# A helical minibinder against a YopX domain protein

The target was a YopX protein domain-containing protein from the Bacillus cereus group.

Target sequence, possibly one domain of the protein: MKKELKIQSRAKTKFGKETFKHAIIKPGTLTADNGTKLADIGPKDIWFGDQGTFVGRFDITSLGYEVNNPGAPHVIYTLLDKDENELAKYDAGELDCSCDDVKKENYHKTQLDPAIYEPLDDIVVDISGEWVECP

Starting 84-residue minibinder: QTEQERLIDEIYDKFEEIYKTSKNIKEFRKRVDEYFDSFIEKLLESFKKEKKSGSSSSDDEIFSAVMDAFMGLIDLYEAEFLKQ

Predicted structure:
Amino acid sequence: MKKELKIQSRAKTKFGKETFKHAIIKPGTLTADNGTKLADIGPKDIWFGDQGTFVGRFDITSLGYEVNNPGAPHVIYTLLDKDENELAKYDAGELDCSCDDVKKENYHKTQLDPAIYEPLDDIVVDISGEWVECP
Amino acid sequence: QTEQERLIDEIYDKFEEIYKTSKNIKEFRKRVDEYFDSFIEKLLESFKKEKKSGSSSSDDEIFSAVMDAFMGLIDLYEAEFLKQ
């Protein structure tokens, strides 16, 4: 099954004078366009520092599907200002999700422009690519 | 010894303690998650205090190294449980 999927984590990061903004990814289910439930995402954390350090982590549990092919889903973070304008987009690479019913930790880290810190208001997590049914 | 090195050493020691005193991988992970949440909360609070007092701009680097240590040690010790 090949579908682009969206998970949105809406996080408020209005801590002003702090060195790190923090967002929580809401728990949810990855669902294909046809309604097929692919995986569960647990609540985890995203941090952004005033020197541009981005750290994101979440766990994922397969519901009978996996990502082990050349079209594997990518995890894409989109950083938005208060008016939903894109400040940055970070393609964190292939999603780590497998059929063994064990929660998989996805850990992503990069360096972005420090100027993003002050206007940053929301982060959207998108997962897009191809899933295949577990054997 | 830098602040970063001291924090990393502390994390390494705590992971070893949790590993030695945990019965299985599920107990290990639960205790590590609790430790992680507490450690990060304290670390970010200390960064906030440093900011008010004209603190170093190395906080991002320290946070990054701490996260690398946590994730690396989780992988390491989970692999150790699988050898059992």

The site lay mostly on strands, where the target's W47, V55 and Y107 formed a hydrophobic surface with loop residue F20. Around it were the target's G49–T53 turn and its charged K44, R57, K104, E105 and K109. The binder met this surface with helices 2 and 3. All structures and binding outcomes here were computed, and none was measured.

## Helix 3 and the target's turn

As a variant of the starting design, D60I+S64F+M67L was predicted to be a far weaker binder. The binder's D60 had hydrogen-bonded to the target's Q51–T53 backbone and S64 to target K109, while M67 lay against target W47, V55 and Y107. The variant could not be placed reliably. Neither isoleucine nor phenylalanine can make those side-chain hydrogen bonds, a plausible cause.

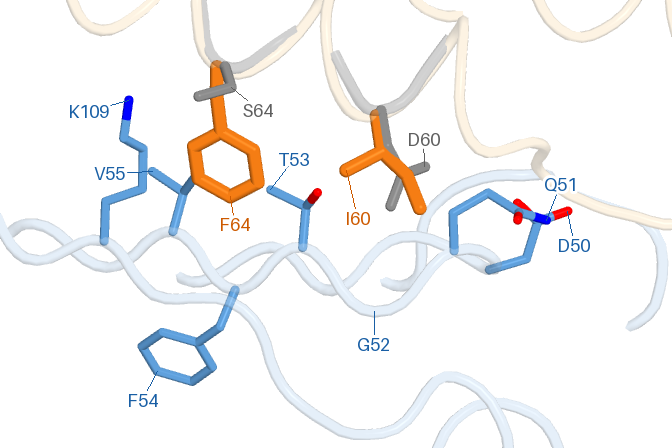
D60I+S64F overlaid on the earlier pose near target D50–V55 and K109, with old side chains gray, new ones orange and target residues blue. In every panel, a dashed line is a polar contact in that particular model; the text follows the consensus of the predictions, so the two can differ.

R29Y+S57K+D60N was expected to strengthen the complex. On helix 2, R29 had paired with target E105 but sat near the target's positive K44 and R57; tyrosine made no lasting contact. The binder's K57 gained a backbone hydrogen bond to target Q51. N60 kept most of the aspartate's hold on the turn and hydrogen-bonded to target D50, formerly a like-charged neighbour. Relief of repulsion at either position may have helped. This design became the current lead.

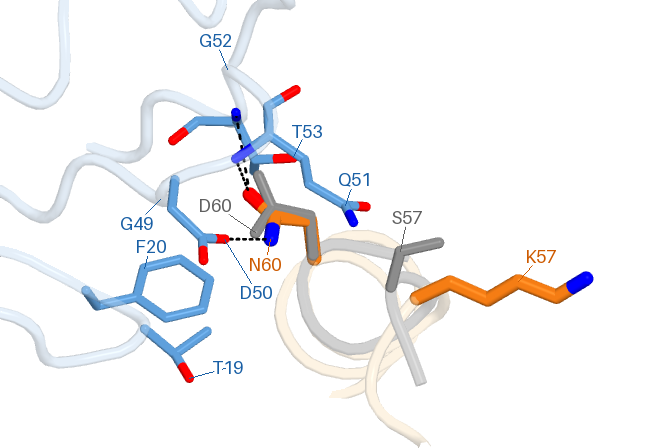
D60N+S57K beside target T19, F20 and G49–T53.

## The hydrophobic centre

With L44F+M67I+G72A, binding was expected to increase over the current lead. On helix 2, the larger F44 reached target W47 as well as F20, perhaps filling that aromatic patch better. On helix 3, I67 kept target V55 and traded W47 and Y107 for K109, while position 72 stayed out of regular contact.

Elsewhere, binder D33 gained a salt bridge to target R57, despite nearing E105, and binder F36 reached target Y107. The losses included binder K51's salt bridge to target D50. No swap could be credited alone, and all three were carried forward in the current lead.

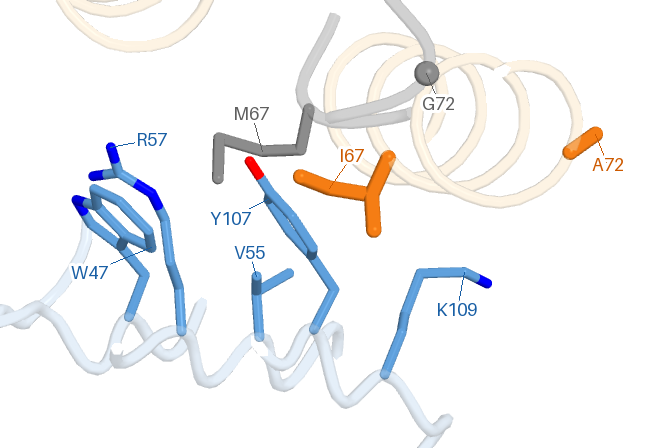
M67I+G72A with target W47, V55, R57, Y107 and K109.

## The charged edge and the turn

D33Q+N60W+S64T was modelled as a far weaker binder than the current lead, with no dependable pose. Glutamine removed the charge that had paired D33, on helix 2, with target K44 and R57. Tryptophan probably fitted poorly where N60 had gripped the turn, and threonine added a branch where S64 had bonded to target K109.

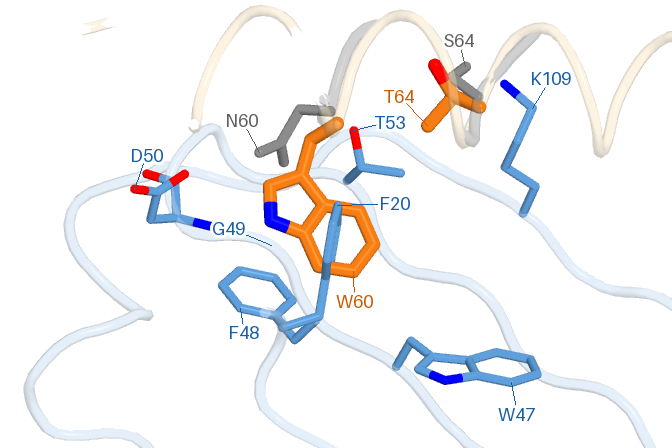
N60W+S64T on the earlier pose, near target F20, D50, T53 and K109.

D33E+E61A+D68S was expected to weaken the complex greatly. The binder shifted pose, and none of the new residues held a contact. D33's salt bridges were gone despite the conserved charge, as was the one from D68 on helix 3 to target K109. E61 had no regular partner, making the other swaps likelier causes.

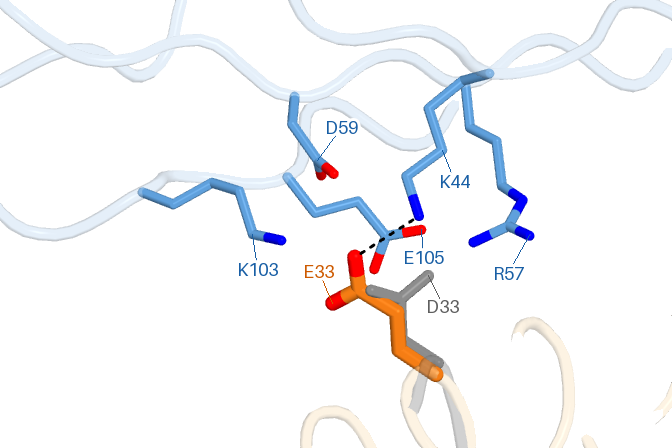
D33E near target K44, R57 and E105, with the old binder laid onto the new pose.

With F47I+K57S+N60I, predicted binding fell far below the current lead's, and no clear pose emerged. The binder's F47 had rested on target F20, and its K57 on target Q51. Both side chains shrank, while isoleucine at 60 lacked the amide that had bonded to the turn.

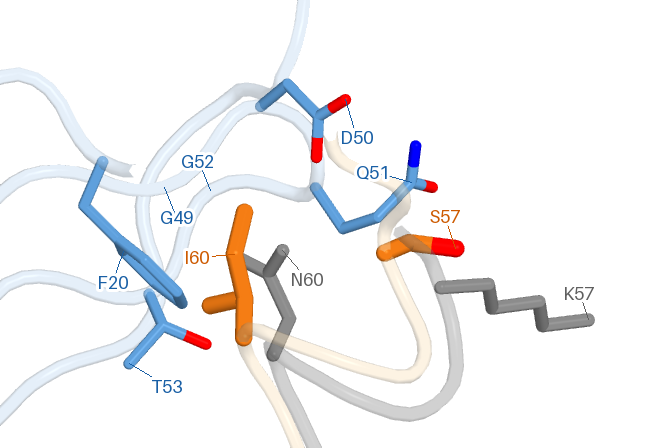
N60I+K57S on the earlier pose, beside target F20 and G49–T53.

D37A+N60E+E78L made a much weaker binder in the prediction, without a settled placement. It removed the acids from two salt bridges, helix 2's D37 to target R57 and helix 3's E78 to target K104. Glutamate also returned negative charge beside target D50, though aspartate had been tolerated at 60, so length may have mattered more.

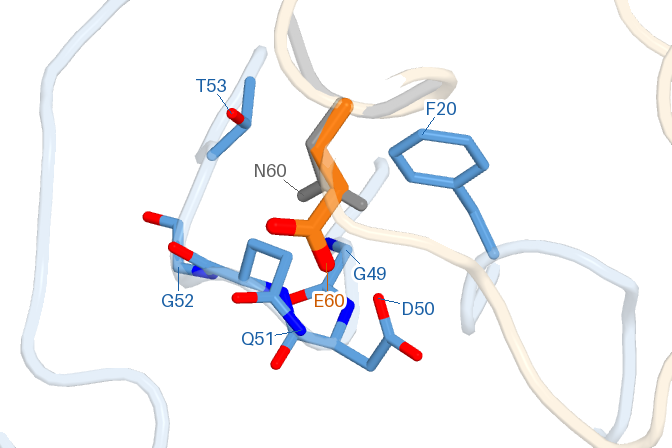
N60E on the earlier pose, facing target F20 and G49–T53.

D37Q+K57T+N60K was expected to weaken the complex sharply, and its pose was uncertain. Glutamine could not replace D37's salt bridge to target R57, and threonine shortened the side chain that had lain on target Q51. Lysine at 60 might have complemented target D50, but was probably too long for asparagine's bonds to the turn.

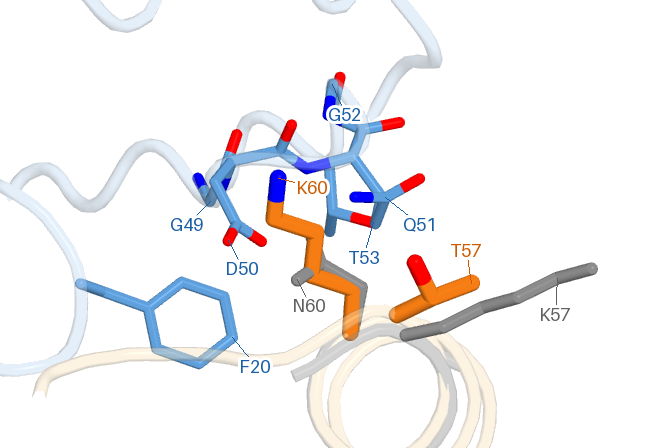
N60K+K57T on the earlier pose, by target F20 and G49–T53.

With D33N+D37W+S56E, binding was expected to drop steeply from the current lead. The binder sat differently, with all three positions disengaged. D33 and D37 had supplied negative charge to the target's K44/R57 patch, which neutral replacements could not do. Binder loop residue S56 had hydrogen-bonded to target D50, which would tend to repel a glutamate.

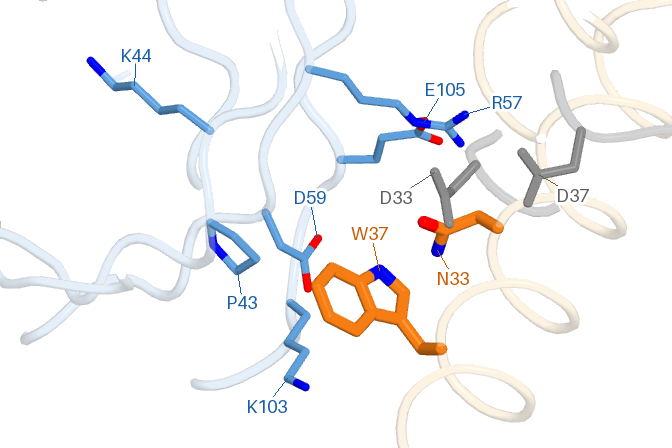
D33N+D37W with target P43, K44, R57 and E105.

## The aromatic contacts and their polar neighbours

F44L+N60L+F63I was computed to be a far poorer binder than the current lead, with no convincing pose. Both phenylalanines had touched target F20 and W47, and F63 also V55. Smaller aliphatic residues probably covered that surface less well, though the simultaneous loss of N60's amide obscured their share.

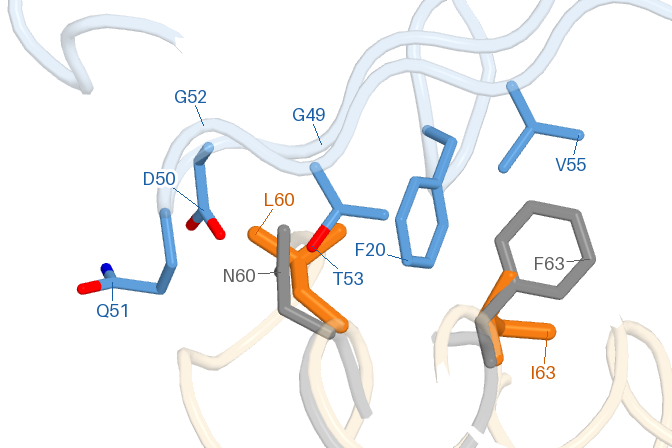
N60L+F63I on the earlier pose, against target F20, G49–T53 and V55.

F36M+K48L+N60S was expected to leave the complex much weaker, and its placement was unresolved. On helix 2, F36 had nestled among target W47, R57 and Y107, whereas K48 had no consistent partner. Methionine gave up the ring, and serine, although polar, may have been too short to span the turn as N60 had.

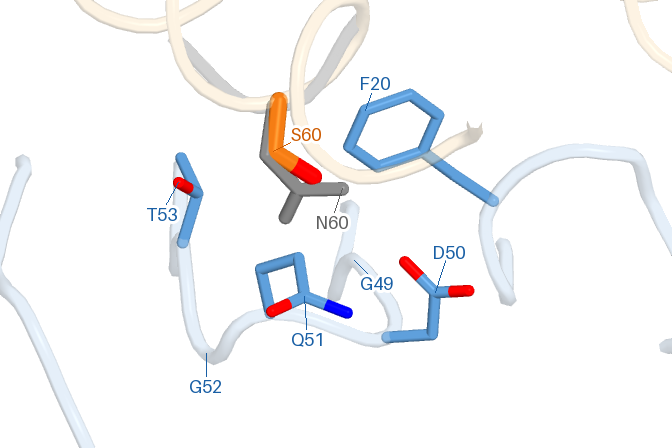
N60S on the earlier pose, near target F20 and G49–T53.

With D33G+N60L+S64N, predicted binding decreased greatly, and no trustworthy pose remained. Glycine deleted the acid facing target K44 and R57 and may have loosened helix 2. Leucine approximated asparagine's size without its hydrogen bonds to the turn, while S64N lengthened the partner of target K109.

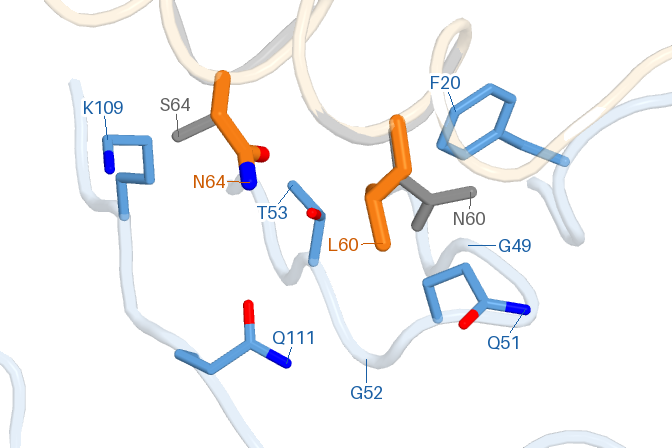
N60L+S64N on the earlier pose, with target F20, Q51, T53 and K109.

## Helix 2 and the basic patch

D37E+K51A+K57G was predicted to bind far more weakly than the current lead, with no secure placement. Glutamate retained the charge that had paired D37 with target R57. The binder's K51 had only grazed target E18 and T19, and its K57 had leaned on target Q51. These modest changes in contact did not readily explain so large a loss.

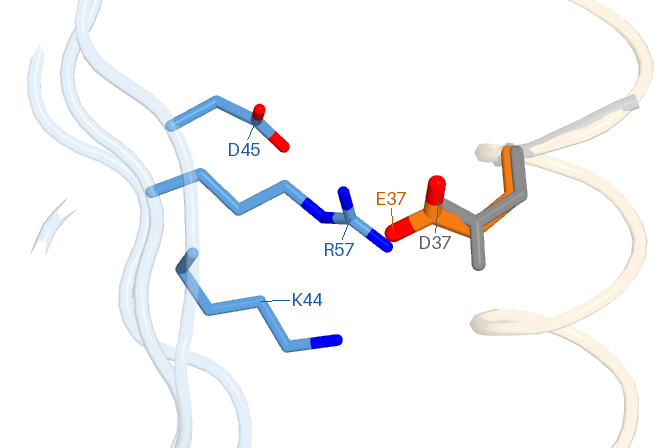
D37E on the earlier pose, beside target K44, D45 and R57.

Q4K+D33E+D59V was expected to weaken the complex severely, leaving the pose in doubt. Q4, on helix 1, had no persistent target contact, and the binder's D59 had merely brushed target F20. Suspicion therefore fell on D33E, whose extra methylene may have misaligned the salt bridges to target K44 and R57.

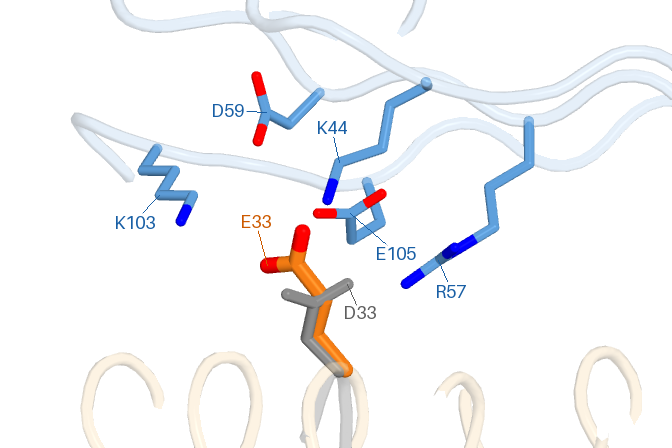
D33E on the earlier pose, facing target K44, R57 and E105.

With I25K+D33W+F63V, binding was expected to fall far short of the current lead, and no firm pose appeared. The binder's I25 had lain outside the interface. Tryptophan put a bulky neutral ring where D33 had met the basic patch, and valine probably could not match F63's reach across target F20, W47 and V55.

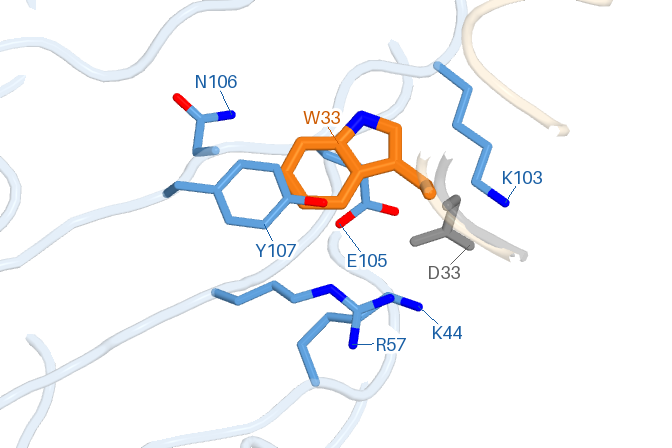
D33W on the earlier pose, among target K44, R57, E105 and Y107.

D33E+F36N+S64A was modelled as a much weaker binder and could not be positioned reliably. Besides lengthening the acid facing target K44 and R57, it replaced the ring against target W47 and Y107 with a small amide and removed the hydroxyl bonded to target K109. Any of these could have contributed.

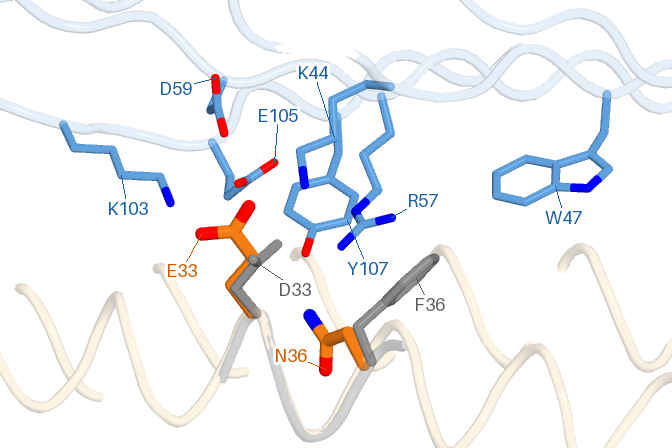
D33E+F36N on the earlier pose, near target K44, W47, R57 and Y107.

## The whole interface

The best design carried R29Y+L44F+S57K+D60N+M67I+G72A and was predicted, with a confident interface, to bind far better than the start.

Its sequence: QTEQERLIDEIYDKFEEIYKTSKNIKEFYKRVDEYFDSFIEKLFESFKKEKKSGSSKSDNEIFSAVIDAFMALIDLYEAEFLKQ

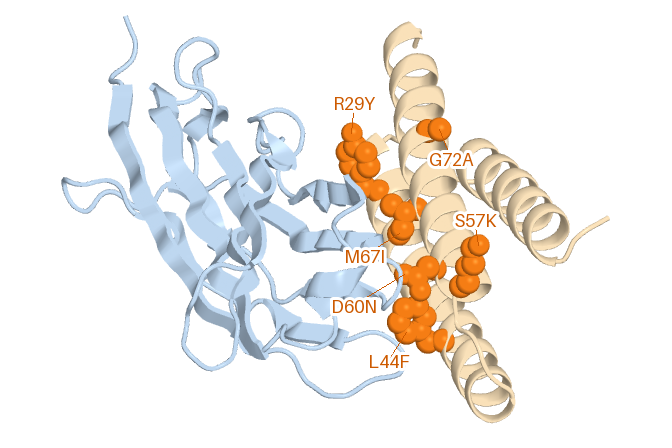
The final complex, with the target pale blue, the binder pale orange and side chains changed from the start as orange spheres.

The predictions favored a hydrophobic binder face, with phenylalanines at 36, 44, 47 and 63 supported by I40, I67, M71 and I74, covering target F20, W47, V55 and Y107. They favored asparagine at binder position 60 for the target's turn, and aspartates at 33 and 37 for its basic patch. At the rim, binder S56 met target D50, S64 and D68 met target K109, and E78 met target K104.

Because swaps always came in threes, these preferences remained inferences. Within that limit, the predictions argued against shrinking the central aromatics, lengthening or neutralizing the acids at 33 and 37, and giving position 60 a hydrophobic, longer or shorter side chain.